Minibinder variants against a Rikenellaceae MarR family regulator

The target was a DNA-binding MarR family transcriptional regulator from Rikenellaceae, possibly a single domain of it.

Target sequence: MNSICKLKDIYKALHEFEASFLKQYGITVNEGIILCMLGDGPLKVGDICADCSLSNSRLSKVLGSLEKKGYVQRTIDPNDRRVVMVELTPIGIEKRSTMSEEQVCIPDALSKLLEK

Starting minibinder: SEVKAAEDFFEEIEGDDNESMLEIKVLFSPLVLIVVENGEEAGSKEAKRLARRIRKYIKDQWKDVGPNARKLYYEIAKKLSPEAAAFLKELNQ

Predicted complex (target, then binder):
């Protein structure tokens, strides 16, 4: 099997994983990644953007969706009004725990590309 | 042929309108480029034309690629293709 066939198989598997994840958890994989990142406490939006594959505009859309679903909340840093912090709500903490109990977090899918 | 298979797959990526796959599309485009430039047909007219299409697509999307993804793509390219690694290194400037 050539390299393109392998890449196509991986892409199809990621597509299927995305669909299955959404069906199981009611959130997209990108939303799940952000919930995992917030597991150790609040983060600045700039720090989230630096640590993920998303652009600023894509991250804003993902954060907006999570906020609508009640999983995260945004606050202004009281020491610097230009800084937006993001943190899990209590419902978001519970959602993250459910995901951890049932399935390993998404970063493993990306690491497969390096080992092949 | 491998170039034809790569072209078909790249067009599948390019045409995928599923918004939840957007980041994966950006992740996979450099990987297809690396395969085309490392393949047995890399010097062919068809391979060179396809590589130019993929490079343009990557350039158009690169501002949307976060630093962890940029590092990952560069590390993969270094193992497979000096030409692709140089291209990605230049984009990371």
């Amino acid at each position: 099997m050539n390299s393109i066939c392998k890449l196509k198989d991986i892409y199809k598997a990621l597509h299927e994983f995305e669909a299955s994840f959404l069906k199981q958890y009611g959130i997209t994989v990108n939303e799940g990644i952000i919930l995992c990142m917030l597991g150790d406490g609040p983060l600045k939006v700039g720090d989230i953007c630096a640590d993920c594959s998303l652009s600023n505009s894509r991250l804003s859309k993902v954060l907006g969706s999570l906020e609508k679903k009640g999983y995260v909340q945004r606050t202004i840093d009281p020491n610097d009004r230009r800084v937006v912090m993001v943190e899990l709500t209590p419902i978001g903490i519970e959602k993250r725990s459910t995901m951890s109990e049932e399935q390993v977090c998404i970063p493993d899918a990306l690491s497969k590309l390096l080992e092949k | 042929s491998e170039v034809k298979a790569a072209e078909d797959f790249f067009e599948e990526i390019e045409g995928d309108d599923n918004e939840s796959m957007l980041e994966i599309k950006v992740l996979f485009s450099p990987l297809v480029l690396i395969v085309v430039e490392n393949g047995e047909e890399a010097g062919s007219k068809e391979a060179k034309r396809l590589a130019r299409r993929i490079r343009k697509y990557i350039k158009d999307q690169w501002k949307d690629v976060g630093p962890n993804a940029r590092k990952l793509y560069y590390e993969i390219a270094k193992k497979l293709s000096p030409e692709a690694a140089a291209f990605l290194k230049e984009l990371n400037q």

All structures and binding outcomes here are computed predictions, and none was measured in an experiment.

1. K79E was predicted to bind better than the starting design. Neither Lys79 nor Glu79, on binder helix 4, held a steady contact with the target, so the contacts did not explain the gain from this charge reversal. The variant became the reference, the best design so far and the base for the next edit.

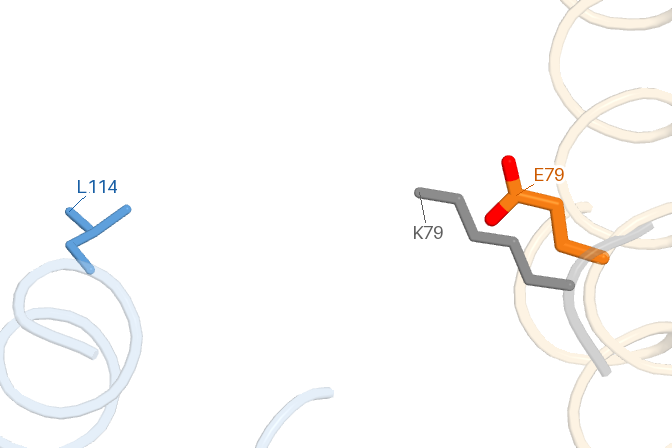
Close-up of K79E near target Leu114, with the old side chain in gray, the new one in orange and target residues in blue. The close-ups each come from a single predicted structure, whose polar contacts are dashed; the text goes by what most predictions agree on, which may be fewer bonds.

2. E19N was disfavored by the calculation. On binder helix 2, Glu19 had formed salt bridges with target Arg58 and Lys61. The shorter, neutral Asn19 kept only the backbone hydrogen bond to Arg58, and binder Asn18 and Ser20 lost packing nearby. Removing a negative charge beside these basic target residues was the likely cost.

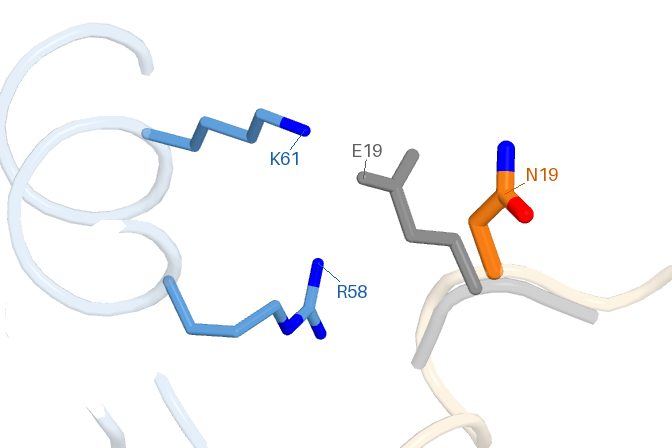
Close-up of E19N with target Arg58 and Lys61.

3. With E23P, the modelled interface deteriorated sharply. Glu23, on binder helix 2, had hydrogen-bonded to target Asn30, packed against Leu54 and formed a salt bridge with Arg58. Pro23 retained just the Leu54 contact. Proline cannot replace those polar interactions, and lacking a backbone amide hydrogen, it may also have strained the helix.

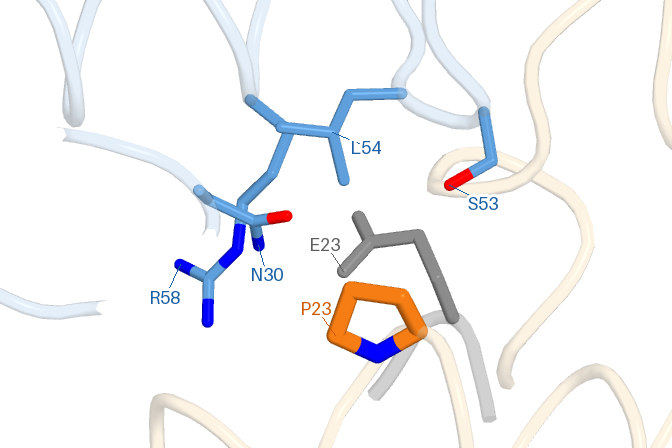
Close-up of E23P with target Asn30, Ser53, Leu54 and Arg58.

4. E23Y was predicted to bind far worse. Tyr23 lay against target Asn30 but kept none of the glutamate's interactions. The backbone hydrogen bond from binder Glu19 to target Arg58 also went, as did packing by binder Asn18 and Ala69. The bulky, uncharged ring seemed to unsettle its surroundings as well as removing the salt bridge.

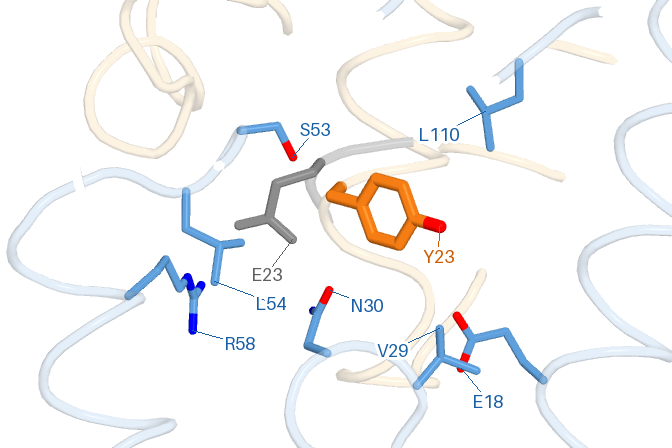
Close-up of E23Y with target residues including Glu18, Asn30, Ser53, Leu54 and Arg58.

5. The calculation disfavored D16H. From the loop between binder helices 1 and 2, Asp16 had hydrogen-bonded to target Tyr11 and His15. His16 packed against both but bonded only to Tyr11, while binder Asn18 and Ser20 lost packing and Glu19 lost its salt bridge to target Arg58. A compact carboxylate was probably better placed to accept hydrogen bonds from both target side chains.

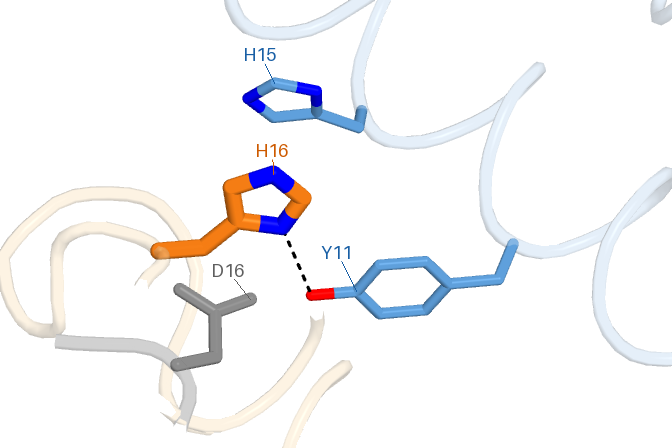
Close-up of D16H with target Tyr11 and His15.

6. A69R was predicted to bind worse. Ala69, on binder helix 4, had rested against Ser53 in a target loop, whereas Arg69 only grazed it. Packing between binder Asn18 and target His15, and between binder Met21 and target Leu14, also disappeared. The long, charged side chain appeared to fit less well than a methyl group.

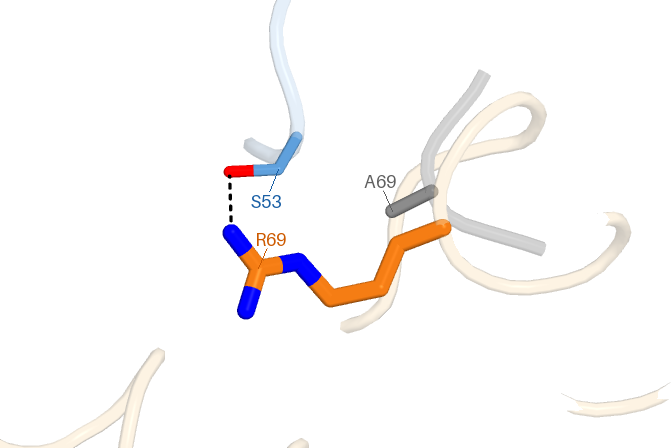
Close-up of A69R with target Ser53.

7. E23Q made the modelled interface deteriorate, though less than proline or tyrosine had. Gln23 still packed against target Leu54 and found a hydrogen bond to the backbone of Ser53, but the Asn30 hydrogen bond and Arg58 salt bridge were gone. Because glutamine is nearly the same shape as glutamate, this suggested that the charge itself mattered.

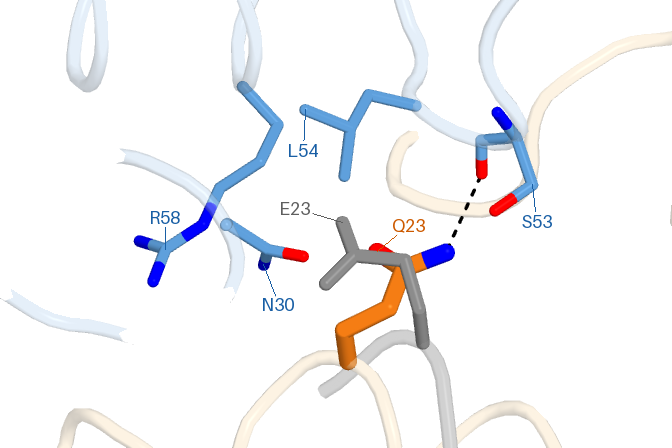
Close-up of E23Q with target Asn30, Ser53, Leu54 and Arg58.

8. D64S left predicted binding about the same. Asp64, on binder helix 3, had only brushed target Ser55 and Arg58, and Ser64 brushed Ser55 alone. The hydrogen bond from binder Glu23 to target Asn30 also dropped out, with no evident penalty. This peripheral acid seemed to contribute little, and the edit was not carried forward.

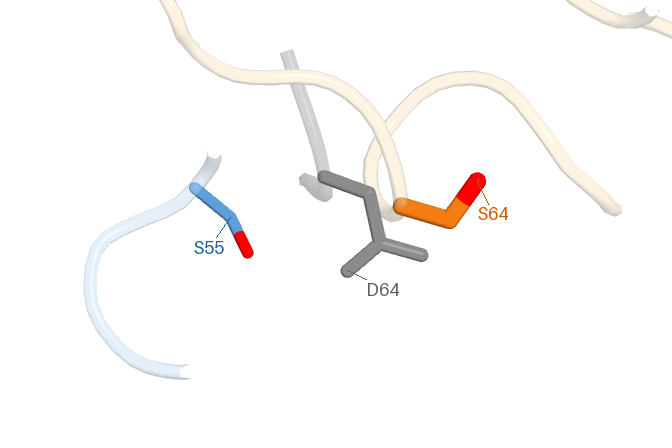
Close-up of D64S with target Ser55.

9. A69M was disfavored by the calculation. Met69 kept the contact with target Ser53 and reached Leu114 as well, but binder Glu19 lost both its backbone hydrogen bond and its salt bridge to target Arg58. Taken with A69R, this suggested that a long side chain here, charged or not, disturbed more useful contacts elsewhere.

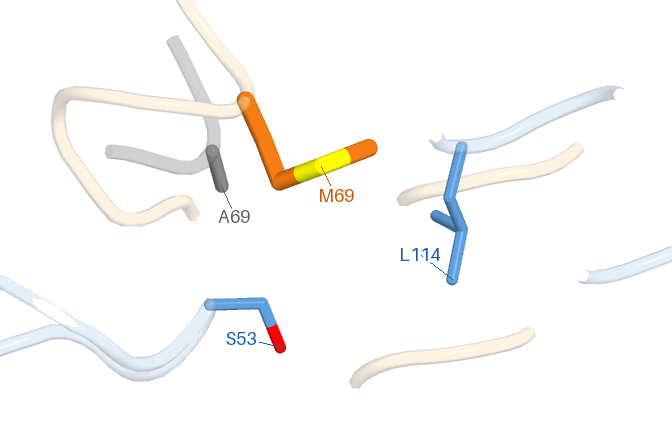
Close-up of A69M with target Ser53 and Leu114.

10. F9R was predicted to bind far worse. Phe9, on binder helix 1, had packed against Ile4, Leu7, Lys8 and Tyr11 along a target helix. With Arg9, the calculation could not place the binder reliably, so no new contacts could be read. A positive charge on this largely nonpolar patch, close to target Lys8, was a plausible cause.

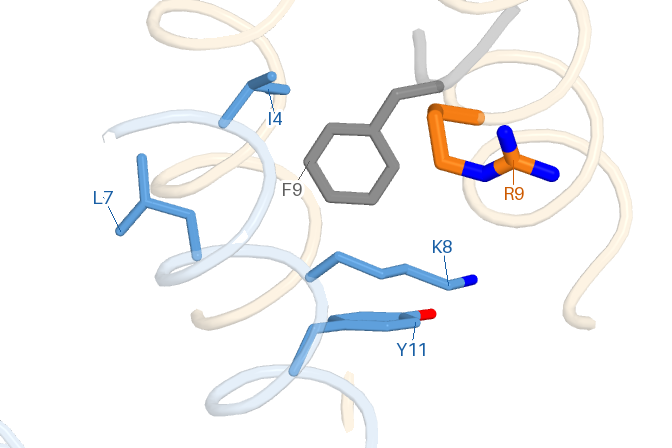
Close-up of F9R with target Ile4, Leu7, Lys8 and Tyr11.

11. With L22Y, the modelled interface improved. Leu22 and Tyr22, on binder helix 2, both packed against target Arg58, while binder Gly66 and Ala69 lost their contacts with target Ser53. An aromatic ring can lie favorably against arginine, but the contacts showed no added partner to account for the gain. The variant, carrying K79E and L22Y, became the reference.

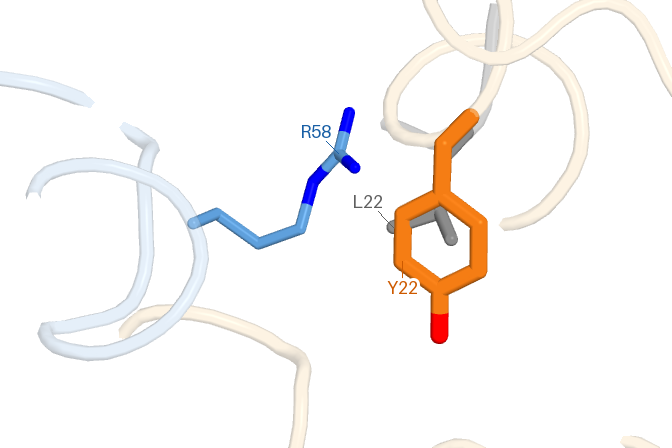
Close-up of L22Y with target Arg58.

12. D16F was strongly disfavored by the calculation. Phe16 packed against target His15, but its ring could form neither of the hydrogen bonds that Asp16 had made to Tyr11 and His15. Binder Asn18 and Ser20 also lost their contacts with target His15 and Glu18, respectively. Histidine had kept the Tyr11 bond and cost less, consistent with hydrogen bonding mattering more than ring packing here.

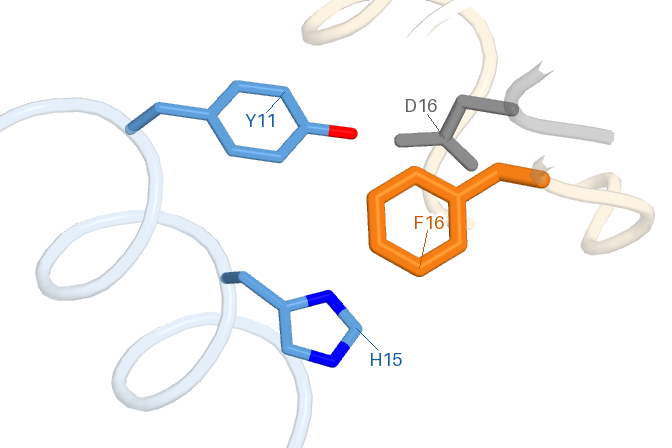
Close-up of D16F with target Tyr11 and His15.

13. P30V was predicted to bind better. Neither Pro30 nor Val30, within binder helix 2, made steady contact with the target. Binder Glu23 gained packing against target Arg58, while binder Glu19 lost its salt bridge to target Lys61 and binder Asn18 and Ser20 lost some packing. Restoring a backbone amide hydrogen may have steadied the helix that carried much of the interface. The edit joined K79E and L22Y in the new reference.

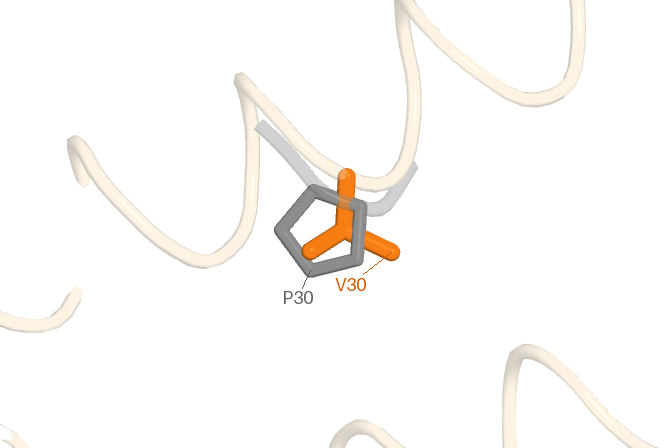
Close-up of P30V, with no target residue near enough to be drawn.

14. F9M made no appreciable difference to predicted binding. Met9 covered the same target residues as Phe9, namely Ile4, Leu7, Lys8 and Tyr11, and binder Ala5 gained a contact with Ile4. Set beside F9R, this suggested that the patch needed a sizeable nonpolar side chain, though not necessarily a ring. The reference kept Phe9.

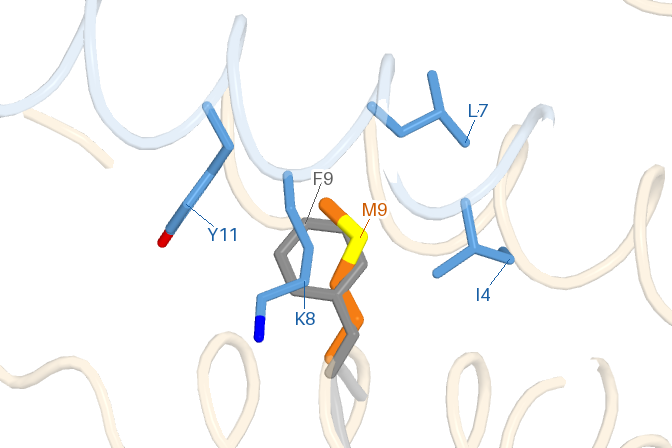
Close-up of F9M with target Ile4, Leu7, Lys8 and Tyr11.

15. E23W caused the modelled interface to deteriorate badly. Glu23 had packed against target Arg58 and formed a salt bridge with it, whereas Trp23 only skimmed target Leu14, Glu18 and Asn30. Binder Met21 and Asn68 also lost contacts, and new packing by binder Ala5, Ser20 and Asp64 did not compensate. As with the other replacements here, losing the charge pair probably contributed.

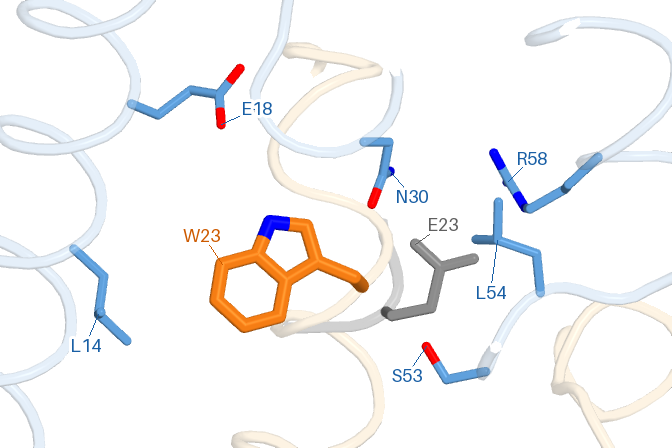
Close-up of E23W with target Leu14, Glu18, Asn30, Ser53, Leu54 and Arg58.

16. Y22L, which restored the original leucine, was predicted to bind about as well as the reference. Leu22 packed against target Arg58 as Tyr22 had. Elsewhere, losses such as the salt bridge from binder Glu19 to target Arg58 came with gains such as one from binder Glu12 to target Lys8. Tyrosine's earlier advantage was therefore either dependent on the Pro30 background or uncertain. The reference kept Tyr22.

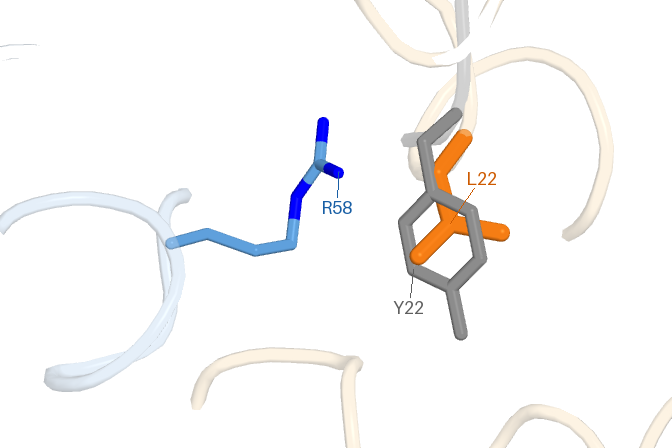
Close-up of Y22L with target Arg58.

The best design carried K79E, L22Y and P30V. It was predicted to bind far better than the starting design, with a confidently modelled interface.

Final sequence: SEVKAAEDFFEEIEGDDNESMYEIKVLFSVLVLIVVENGEEAGSKEAKRLARRIRKYIKDQWKDVGPNARKLYYEIAKELSPEAAAFLKELNQ

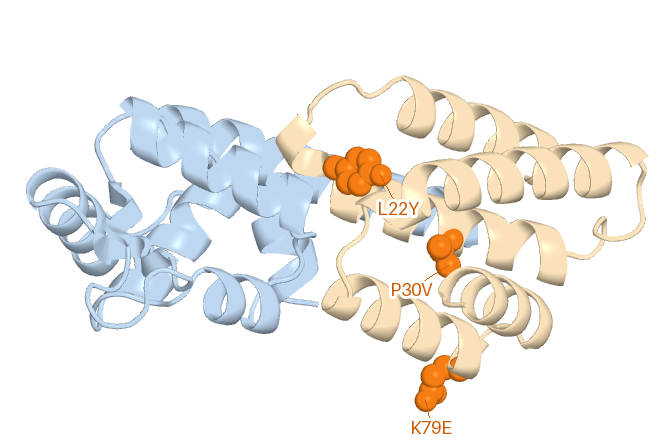
The whole final complex, with the target in pale blue, the binder in pale orange and the side chains that differ from the start as orange spheres.

The predictions favored a binder that covered the target helix running from Ser3 to Glu18 with nonpolar side chains. Phenylalanine or methionine suited binder position 9, whereas arginine was strongly disfavored. In the final model, binder Ala6, Ile13, Met21, Ile24, Phe28, Leu31 and Val35 completed this surface, although none was varied. Beside it, the calculation favored Asp16, which hydrogen-bonded to target Tyr11 and His15, over either ring tried there.

Around target Arg58, the predictions favored glutamates at binder positions 19 and 23, with tyrosine or leucine at 22 packing against the arginine. Every replacement of Glu23 was disfavored, proline and aromatic rings most of all. Binder Asn68, also never varied, hydrogen-bonded to the target backbone at Ala50 and Cys52. Next to it, the calculation preferred a small alanine at 69 to long side chains, while position 64 tolerated serine. Away from steady contact with the target, it favored valine over proline at binder position 30 and glutamate over lysine at 79, so positions outside the interface were also worth varying.